The target is the bacterial cation tolerance protein CutA.

Target sequence: MKYCCILSTVPGIKRARILAGLLISRRLAACVQILPGLESHYRWRGKKETSKEVLLLIKTQVSNYKRLEKTLLENHPYEVPEIICLPITKGSKAYLDWISKEVTAL

Starting antibody Fv, heavy then light chain, each numbered sequentially from its first residue (H: heavy, L: light, no prefix: target): VH: QVQLVQSGAEVRKPGASTKVSCKASGYTSDSLLFHWVRQAPGQGLEWMGIIRYDDGTTTYAQKLQGRVTMTRDTSTSTVYMELSSLRSEDTAVYYCARSVGAVYGYRNIFAYWGQGTLVTVSS VL: QSVLTQPSSVSGTPGQRVTISCSGSSSDDFENFGNWYQQLPGTAPKLLIYGTNKRPSGVPDRFSGSKSGTSASLAISGLQSEDEADYYCAAIGISNLYVVFGGGTKLTVL

A model of the two together, with the target as the first chain:
């Protein structure tokens, strides 16, 4: 697949806005959608944990994943953050072409 | 069981450099971030920066930008902090610290600390 | 520049409860507010409280943490002579991810 949606979560809206700004200004992503109001349920060291988070939906090309991942890791408050890549199997041609135009090639 | 063992005390003149080592043992794969923190005599703790052990990526405190360099040697499980253009106010105990390896958790939970390295800068 | 403010000293008598405050300029300036470290004389700091109120293994339950707005608090109940130490709060700056320590509080057990 040439295109992907990358998911990452952060503890608050201010961090989400900082990451979105960095990814757009560096042309690592064409769009970053910020979705507040997540409630994350997970286990850590045998205990159930619950936390409030904000979701980032990041539209880009698969070729940018490594540079995008590095940028997120350098600017993420978590030690082991959620950063996962979902391939876009289909999309409208005009939208996908726009993604290609807005991100750095390579 | 994680242990961080630092290099020994140093005496340096103003304008020189110092390089402190921190060797990790009992290592787990849960965390790859090492922090450096210093403490001048009778003073509080001052964060200096982070190195990511696996790729060597660094972030430095703004006050120290341009004078501090952090590196690692993966063959010896060792991280290094080098401070250049030393001044008398750089006299401090320098600590390495490692986070707890938390998933969905903040990277500044310093569960493991080295014993500290006294660096004395005297004219 | 964001600052965490602590009292310079507090004191108590054995068996009593003491609290140490830690105030930020705004909760919007910091992420992960309310980590606490104990530093016994001549030793490296030790993690005492993380995530506002969680204790690592080996820390007695007489140590507790809480947070309200832009303040965090460390409470020590059943005060003992070995609790005499310096105590530091810590957080991460939201804009830059720098770690910030409070100035430290010297606890004296009388």
């Amino acid at each position: 697949m040439k295109y992907c949606c990358i998911l990452s979560t952060v503890p608050g809206i201010k961090r989400a806005r900082i990451l979105a700004g960095l990814l757009i200004s560096r042309r690592l992503a064409a769009c970053v959608q910020i979705l507040p109001g997540l409630e994350s349920h997970y286990r850590w060291r045998g205990k159930k944990e619950t936390s409030k988070e904000v979701l980032l939906l990041i539209k880009t090309q698969v070729s940018n994943y490594k540079r995008l991942e590095k940028t997120l890791l350098e600017n993420h408050p978590y030690e082991v953050p959620e950063i996962i890549c979902l391939p876009i199997t289909k999309g409208s041609k005009a939208y996908l072409d726009w993604i290609s135009k807005e991100v750095t090639a390579l | 069981q994680v242990q961080l063992v630092q290099s020994g005390a140093e005496v340096r003149k103003p304008g020189a450099s110092t390089k402190v080592s921190c060797k990790a043992s009992g290592y787990t794969s849960d965390s790859l971030l090492f922090h450096w923190v210093r403490q001048a005599p009778g003073q509080g703790l001052e964060w200096m920066g982070i190195i990511r052990y696996d790729d060597g990526t660094t972030t430095y405190a703004q006050k120290l930008q341009g004078r501090v360099t952090m590196t690692r040697d993966t063959s010896t499980s060792t991280v290094y902090m080098e401070l250049s253009s030393l001044r008398s106010e750089d006299t401090a105990v320098y600590y390495c610290a490692r986070s707890v390896g938390a998933v969905y958790g903040y990277r500044n939970i310093f569960a493991y600390w080295g014993q500290g390295t006294l660096v004395t800068v005297s004219s | 520049q964001s600052v965490l403010t602590q009292p310079s000293s507090v004191s108590g008598t054995p068996g009593q409860r003491v609290t140490i405050s830690c105030s930020g300029s705004s909760s919007d300036d910091f992420e992960n507010f309310g980590n606490w470290y104990q530093q016994l004389p001549g030793t490296a700091p030790k993690l005492l409280i993380y995530g506002t109120n969680k204790r690592p293994s080996g820390v007695p339950d007489r140590f507790s943490g809480s947070k309200s707005g832009t303040s965090a608090s460390l409470a020590i109940s059943g005060l003992q002579s070995e609790d005499e130490a310096d105590y530091y709060c810590a957080a991460i700056g939201i804009s830059n991810l720098y770690v910030v320590f409070g100035g430290g509080t010297k606890l004296t057990v009388l």

All structures here, and every gain, loss or neutral effect reported, are computational estimates, not measurements.

## Trial 1

Give a verdict on H:L32→Y/H:S99→G/L:L97→N: tighter, looser, or same binding? In the parent sequence, H:L32 in CDR-H1 only grazes the target's E79, while H:S99 in CDR-H3 hydrogen-bonds to it. L:L97 in CDR-L3 rests against R15, N75, H76 and P77.

Result: Tighter, by prediction, and this variant becomes the parent sequence. L:N97 hydrogen-bonds to R15 and to the backbone of E74 and H76, keeping its packing on R15 and N75. H:Y32 still only grazes E79, and H:G99 gives up the serine's hydrogen bond. A polar amide plausibly suits this polar patch better than leucine does, though the three substitutions came together and none can claim the gain.

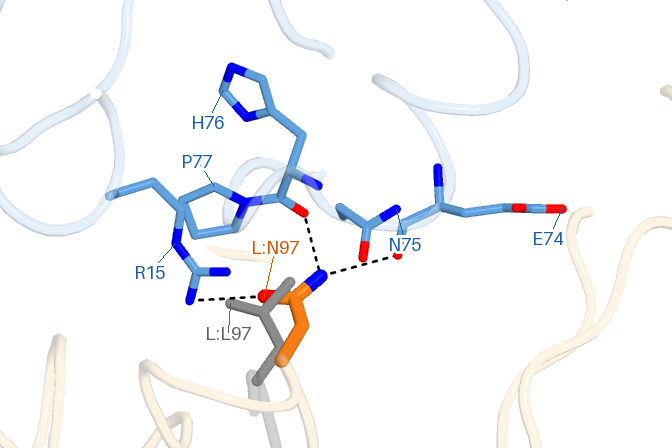
Close-up of L:L97→N, with the old side chain in gray, the new one in orange and the target's R15, E74, N75, H76 and P77 in blue. Throughout, dashed lines are the polar contacts of just the one model drawn; the text follows the consensus of the predictions, so the two can differ.

## Trial 2

Does H:Y32→S/H:L33→W/H:G101→N cost us anything in binding to the target? H:Y32 lies at the edge of E79, and its CDR-H1 neighbour H:L33 packs on that same glutamate. H:G101, in CDR-H3, reaches E79 with a backbone hydrogen bond.

Result: Yes, a large loss of binding is predicted, and the parent sequence is kept. H:W33 makes a backbone hydrogen bond to E79 but no longer packs there, while H:S32 and H:N101 make only slight contact. Nearby, H:V100 loses its backbone hydrogen bonds to R45 and E79, and H:A102 loses its backbone pairing with V80. The bulk added at H:33 and H:101 may disturb the loops, but the variant cannot say which substitution matters most.

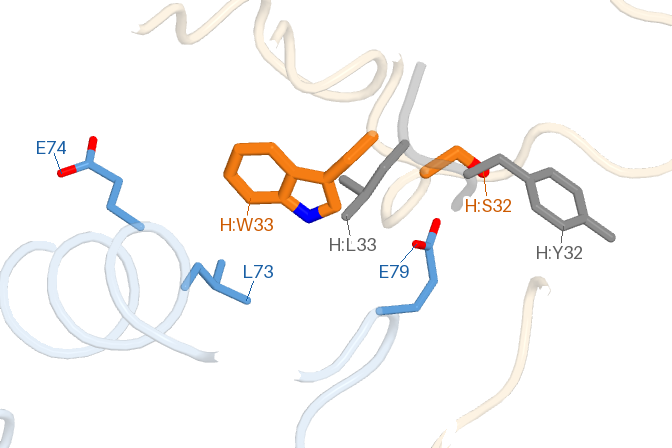
Close-up of H:L33→W and H:Y32→S, with the target's L73, E74 and E79.

## Trial 3

Could I trouble you to assess whether H:V103→P/H:Y104→H/L:N97→L turns this binder into a better or a worse binder? In CDR-H3, H:V103 packs on W44 and V80. Beside it, H:Y104 packs on Y42, E53, Y78 and E82, hydrogen-bonds to E82 and pairs with V80 through its backbone. L:N97 holds the polar contacts described in Trial 1.

Result: Neither; predicted binding stays comparable, and the parent sequence is unchanged. H:H104 keeps Y42 and hydrogen-bonds to E53, but loses E82 and the V80 pairing. H:P103 stays on V80 and adds a backbone hydrogen bond to W44. L:L97 returns to packing on R15, N75, H76 and P77. Gains and losses may roughly cancel, so this does not show that leucine and asparagine are equal at L:97.

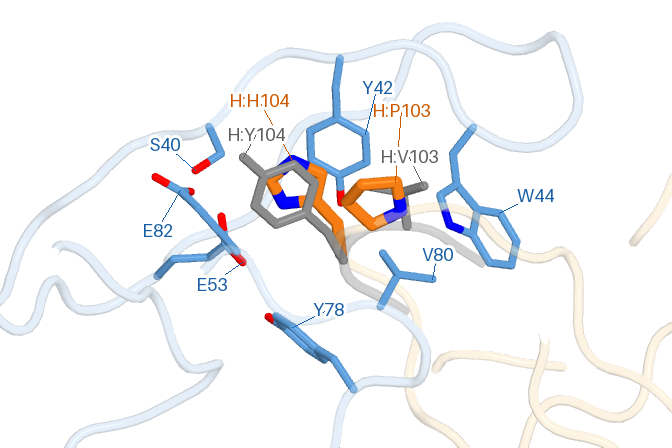
Close-up of H:Y104→H and H:V103→P, with the target's S40, Y42, W44, E53, Y78, V80 and E82.

## Trial 4

Does H:Y32→V/H:L33→H/L:I94→Y favour binding or disfavour it? H:Y32 grazes E79 and H:L33 packs on it. L:I94, in CDR-L3, packs on K14 and makes a backbone hydrogen bond to R15.

Result: Neither, it seems; the prediction is about level, and the parent sequence carries on. H:H33 packs on E79 and hydrogen-bonds to it through both side chain and backbone, and H:V32 adds a backbone hydrogen bond. L:Y94 keeps the isoleucine's contacts and also reaches I18. Against that, H:V100 and H:G101 lose their backbone hydrogen bonds to E79, and H:A102 loses its pairing with V80. The new polar contacts with the acidic E79 may simply offset those losses.

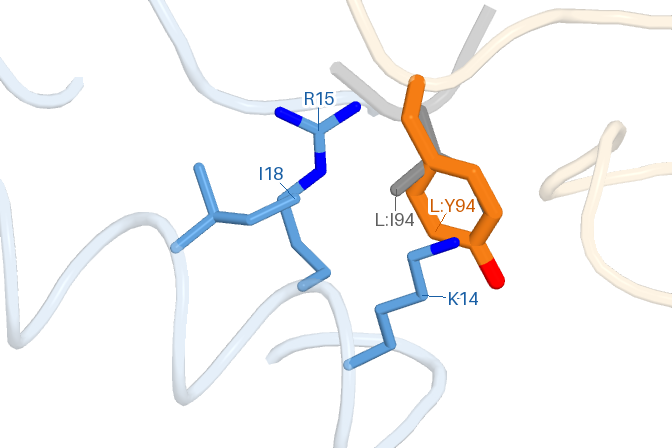
Close-up of L:I94→Y, with the target's K14, R15 and I18.

## Trial 5

Is H:G101→R/H:Y104→I/L:E31→Y likely to be harmful to binding? H:G101 makes its backbone hydrogen bond to E79. H:Y104 packs among Y42, E53, Y78 and E82, with a hydrogen bond to E82 and backbone pairing with V80. L:E31, in CDR-L1, forms a salt bridge with R15 and packs on R15 and P77.

Result: Yes, likely very harmful, so the parent sequence stands. H:I104 still packs on Y42, E53 and Y78, but its contacts with E82 and V80 are gone. L:Y31 packs on P11, R15 and P77 without the salt bridge, and L:N97 loses its hydrogen bond to R15. H:R101 keeps the backbone hydrogen bond to E79 and adds one to W44. A likely factor is the loss of polar and charged partners for E82 and R15, though the shares cannot be separated.

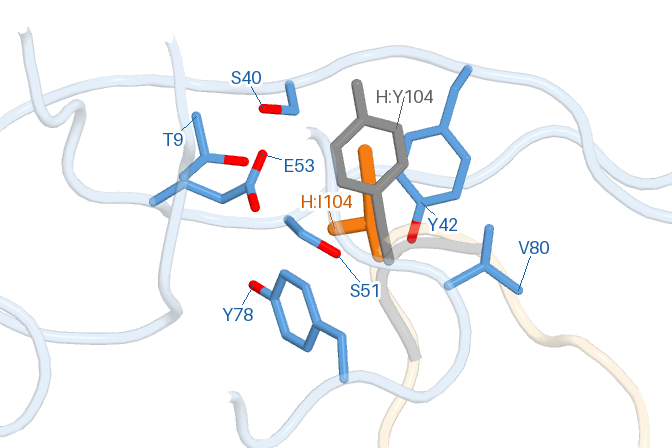
Close-up of H:Y104→I, with the target's T9, S40, Y42, S51, E53, Y78 and V80.

## Trial 6

Does H:G101→S/H:G105→L/H:Y112→S leave binding intact? All three positions are in CDR-H3. H:G101 hydrogen-bonds to E79 through its backbone, H:G105 pairs with E79 backbone to backbone, and H:Y112 only brushes R45.

Result: No, it is predicted to impair binding, and the parent sequence remains. H:L105 keeps its pairing with E79 and gains packing on W44, yet H:S101 makes only slight contact with W44, E79 and V80, and H:S112 has no steady contact. The backbone hydrogen bonds of H:V100 and the H:A102 pairing with V80 also vanish. Even a small side chain at H:101 may upset this stretch of loop, but the other two substitutions could contribute.

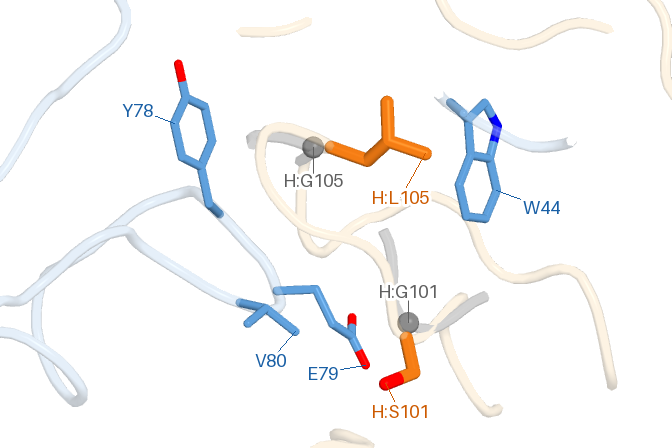
Close-up of H:G105→L and H:G101→S, with the target's W44, Y78, E79 and V80.

## Trial 7

Give a verdict on H:G99→H/H:A102→F/L:I94→E: tighter, looser, or same binding? H:G99 just grazes E79. H:A102 packs on W44 and pairs with V80 through its backbone, while L:I94 packs on K14 and makes its backbone hydrogen bond to R15.

Result: Much looser, by prediction; the parent sequence is retained. H:H99 now packs on E79 and hydrogen-bonds to it, H:F102 covers Y42 and W44, and L:E94 keeps the isoleucine's contacts. But H:A102's pairing with V80 is lost, along with H:V100's backbone hydrogen bonds and H:V103's packing on W44. Phenylalanine's size may displace the loop, though the contacts do not settle which substitution does the damage.

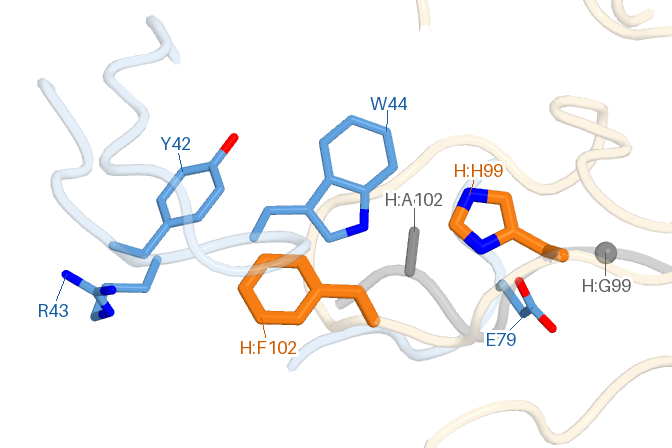
Close-up of H:A102→F and H:G99→H, with the target's Y42, R43, W44 and E79.

## Trial 8

Does H:L33→A/H:T57→I/H:Y104→R cost us anything in binding to the target? H:L33 packs on E79, and H:T57, in CDR-H2, lightly touches K70. H:Y104 packs on Y42, E53, Y78 and E82, with its hydrogen bond to E82 and backbone pairing with V80.

Result: No, it is predicted to gain binding, and this variant becomes the parent sequence. H:R104 forms salt bridges with both E53 and E82, still packs on Y42, E53 and Y78, and keeps its pairing with V80. H:I57 packs on K70, L73 and E74, while H:A33 trades packing for a backbone hydrogen bond to E79. A positive charge facing two acids is a sensible explanation, but the greasy contact from H:I57 may matter as much.

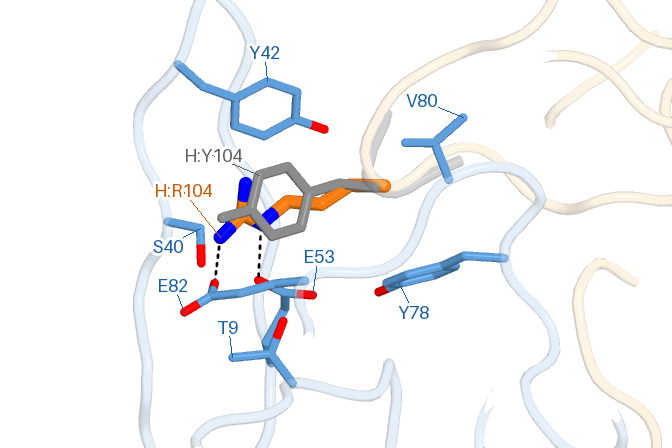
Close-up of H:Y104→R, with the target's T9, S40, Y42, E53, Y78, V80 and E82.

## Trial 9

Could I trouble you to assess whether H:F34→Y/H:Y53→A/H:V103→P turns this binder into a better or a worse binder? H:F34 in CDR-H1 and H:Y53 in CDR-H2 have no steady contact with the target. H:V103 packs on V80.

Result: Neither; it is expected to stay comparable, and the parent sequence is not replaced. H:P103 shifts its packing to Y42 and W44, while H:Y34 and H:A53 remain out of contact. H:R104 loses its backbone pairing with V80, and H:R107 no longer packs on E79. The new packing may compensate for these losses.

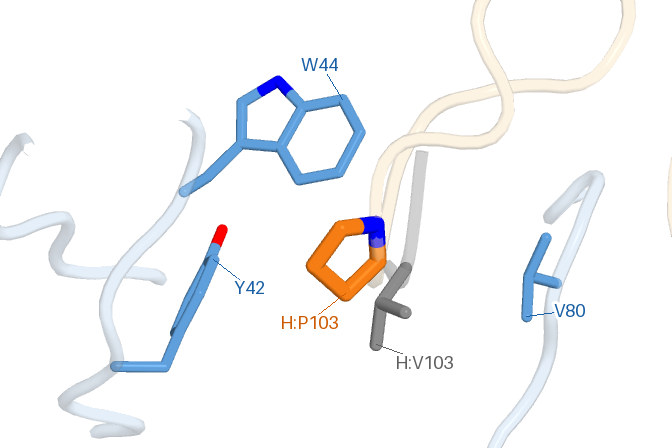
Close-up of H:V103→P, with the target's Y42, W44 and V80.

## Trial 10

Does H:G105→K/L:N53→S/L:Y98→A favour binding or disfavour it? H:G105 pairs with E79 through its backbone. L:N53 in CDR-L2 and L:Y98 in CDR-L3 do not steadily touch the target.

Result: Neither, it seems, by prediction; the parent sequence stays in place. H:K105 preserves the pairing with E79, packs on W44 and forms a salt bridge with E49. Meanwhile H:R104 loses its salt bridge with E82. One charge pair gained for one lost may explain the level result. L:S53 and L:A98 still make no steady contact.

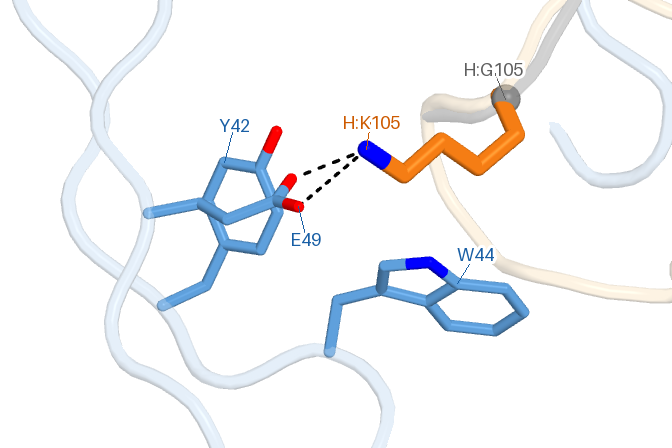
Close-up of H:G105→K, with the target's Y42, W44 and E49.

## Trial 11

Is H:V100→I/H:V103→P/H:Y106→F likely to be harmful to binding? H:V100 packs on W44 and H:V103 on V80. Further along CDR-H3, H:Y106 packs on P11, P77 and Y78.

Result: No, likely neutral, and the parent sequence is unaltered. H:I100 stays on W44 and adds backbone hydrogen bonds to R45 and E79. H:P103 moves to Y42 and W44, and H:F106 keeps all three of the tyrosine's contacts, probably because the aromatic ring does the packing. H:R104's pairing with V80 and H:R107's packing on E79 are lost.

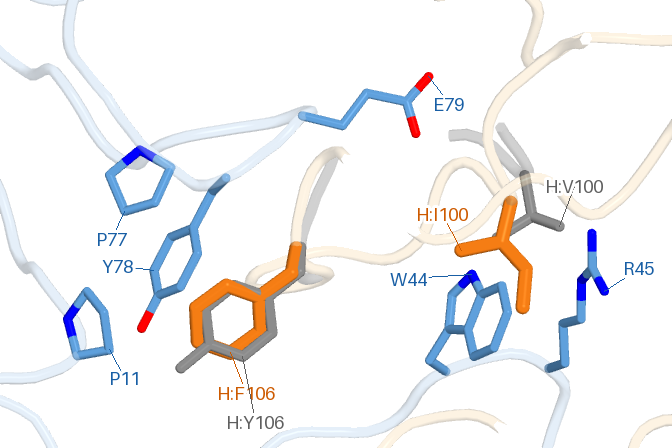
Close-up of H:Y106→F and H:V100→I, with the target's P11, W44, R45, P77, Y78 and E79.

## Trial 12

Does H:Y32→R/H:V103→Y/L:I94→P leave binding intact? H:Y32 grazes E79 and H:V103 packs on V80. L:I94 packs on K14 and holds R15 with a backbone hydrogen bond.

Result: No, binding is predicted to be severely impaired, and the parent sequence is kept. L:P94 only skims R15 and I18, and H:R32 has no steady contact. H:Y103 packs on Y42 and makes a backbone hydrogen bond to W44. H:R104 turns to hydrogen bonds with Y42, S51 and Y78, losing its salt bridge with E82 and its pairing with V80. Tyrosine's extra size at H:103 may push H:R104 aside, while the lost L:94 contacts could also contribute.

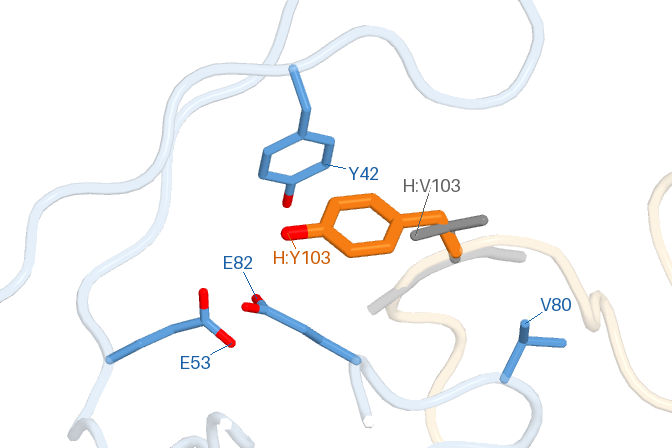
Close-up of H:V103→Y, with the target's Y42, E53, V80 and E82.

## Trial 13

Give a verdict on H:A33→S/H:I57→V/H:Y106→F: tighter, looser, or same binding? H:A33 makes a backbone hydrogen bond to E79. H:I57 packs on K70, L73 and E74, and H:Y106 on P11, P77 and Y78.

Result: Much looser, by prediction, so the parent sequence holds. H:S33 adds a side-chain hydrogen bond to E79, and H:F106 keeps its packing, but H:V57 only grazes E74. Losses elsewhere include H:G101's backbone hydrogen bond to E79 and the packing of H:R107 and L:I92 on P77. Valine's shorter side chain may explain the weaker grip at H:57; the contacts do not fully account for so large a drop.

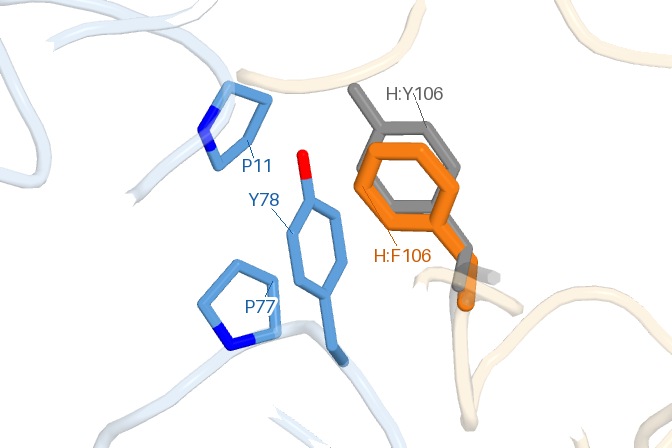
Close-up of H:Y106→F, with the target's P11, P77 and Y78.

## Trial 14

Does H:D55→W/H:R104→Y/L:K54→R cost us anything in binding to the target? H:D55 in CDR-H2 lightly touches L73, and L:K54 in CDR-L2 lightly touches E49. H:R104 forms salt bridges with E53 and E82, packs on Y42, E53 and Y78, and pairs with V80.

Result: No cost; binding is predicted to hold, without displacing the parent sequence. H:Y104 packs on Y42, E53, Y78 and E82, hydrogen-bonds to E82 and keeps the V80 pairing. H:W55 packs on L73, and L:R54 forms a salt bridge with E49. These added contacts may make up for the lost arginine, so the variant does not isolate its value.

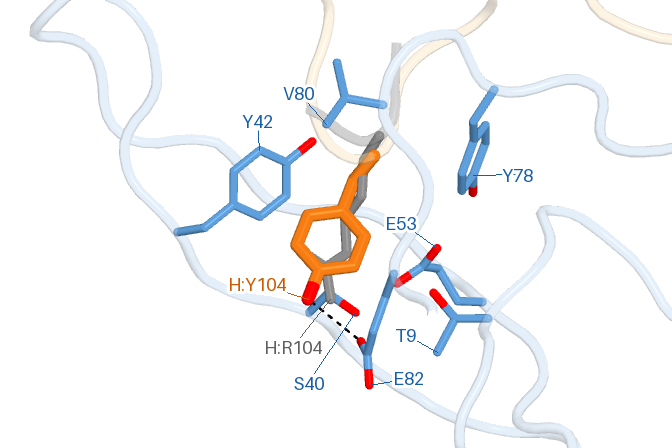
Close-up of H:R104→Y, with the target's T9, S40, Y42, E53, Y78, V80 and E82.

## Trial 15

Could I trouble you to assess whether H:A102→Y/H:V103→W/H:R104→F turns this binder into a better or a worse binder? H:A102 packs on W44 and H:V103 on V80. H:R104 has its salt bridges with E53 and E82, its packing on Y42, E53 and Y78, and its pairing with V80.

Result: A worse binder, by prediction; the parent sequence is again retained. H:F104 still packs on Y42, E53 and Y78, but both salt bridges and the V80 pairing are gone. H:Y102 packs on W44 and hydrogen-bonds to the backbone of R43, and H:W103 stays on V80. Phenylalanine offers the two acids no charged partner, a likely but unisolated cause.

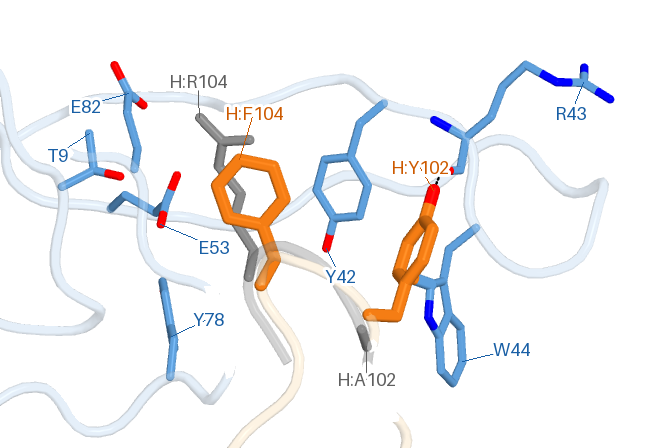
Close-up of H:R104→F and H:A102→Y, with the target's Y42, T9, R43, W44, E53, Y78 and E82.

## The overall best

The best design is the variant from Trial 8, predicted to bind far better than the start. It carries H:L32→Y, H:L33→A, H:T57→I, H:S99→G, H:Y104→R and L:L97→N.

Best antibody Fv, heavy then light chain: VH: QVQLVQSGAEVRKPGASTKVSCKASGYTSDSYAFHWVRQAPGQGLEWMGIIRYDDGITTYAQKLQGRVTMTRDTSTSTVYMELSSLRSEDTAVYYCARGVGAVRGYRNIFAYWGQGTLVTVSS VL: QSVLTQPSSVSGTPGQRVTISCSGSSSDDFENFGNWYQQLPGTAPKLLIYGTNKRPSGVPDRFSGSKSGTSASLAISGLQSEDEADYYCAAIGISNNYVVFGGGTKLTVL

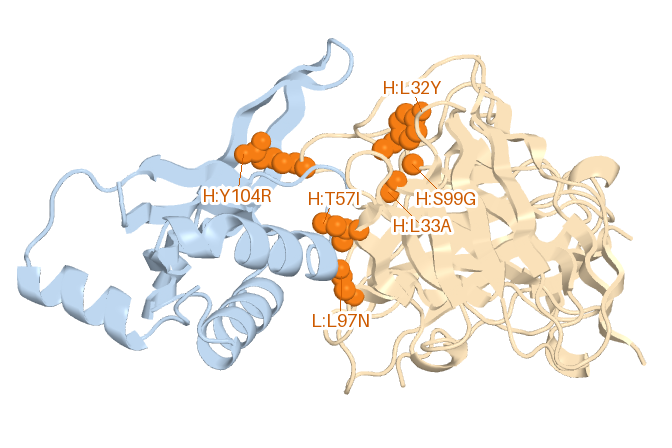
The whole final complex, with the target in pale blue, the binder in pale orange and the side chains that differ from the start as orange spheres.

## What does this target want from a binder?

The predictions favor a CDR-H3 that lies along the target's W44, Y78, E79 and V80. At H:104, they favor a side chain that packs on Y42 and Y78 while answering the acids E53 and E82. Arginine is in the best design, and tyrosine or histidine can appear in variants that hold level; isoleucine and phenylalanine appear only in weaker ones.

Keep glycine at H:101: asparagine, arginine and serine all came with losses, though never alone. H:105 seems freer, since lysine was tolerated. An aromatic residue suits H:106, beside P11, P77 and Y78. At H:103, valine works and proline is tolerated, while tyrosine and tryptophan appear only in weaker variants. Small alanine is the safer choice at H:102.

In CDR-H2, isoleucine at H:57 gives greasy contact with K70, L73 and E74. On the light chain, acidic residues suit K14 and R15, so L:E31 is worth keeping. Asparagine at L:97 offers polar contacts near R15 and the E74–H76 stretch, though leucine is not excluded. At L:94, isoleucine or tyrosine keeps the contacts with K14 and R15; proline loses most of them.

Above all, the predictions advise against trading away charged partners or crowding the tight CDR-H3 loop. Because substitutions were always tested in groups, each of these preferences remains an inference.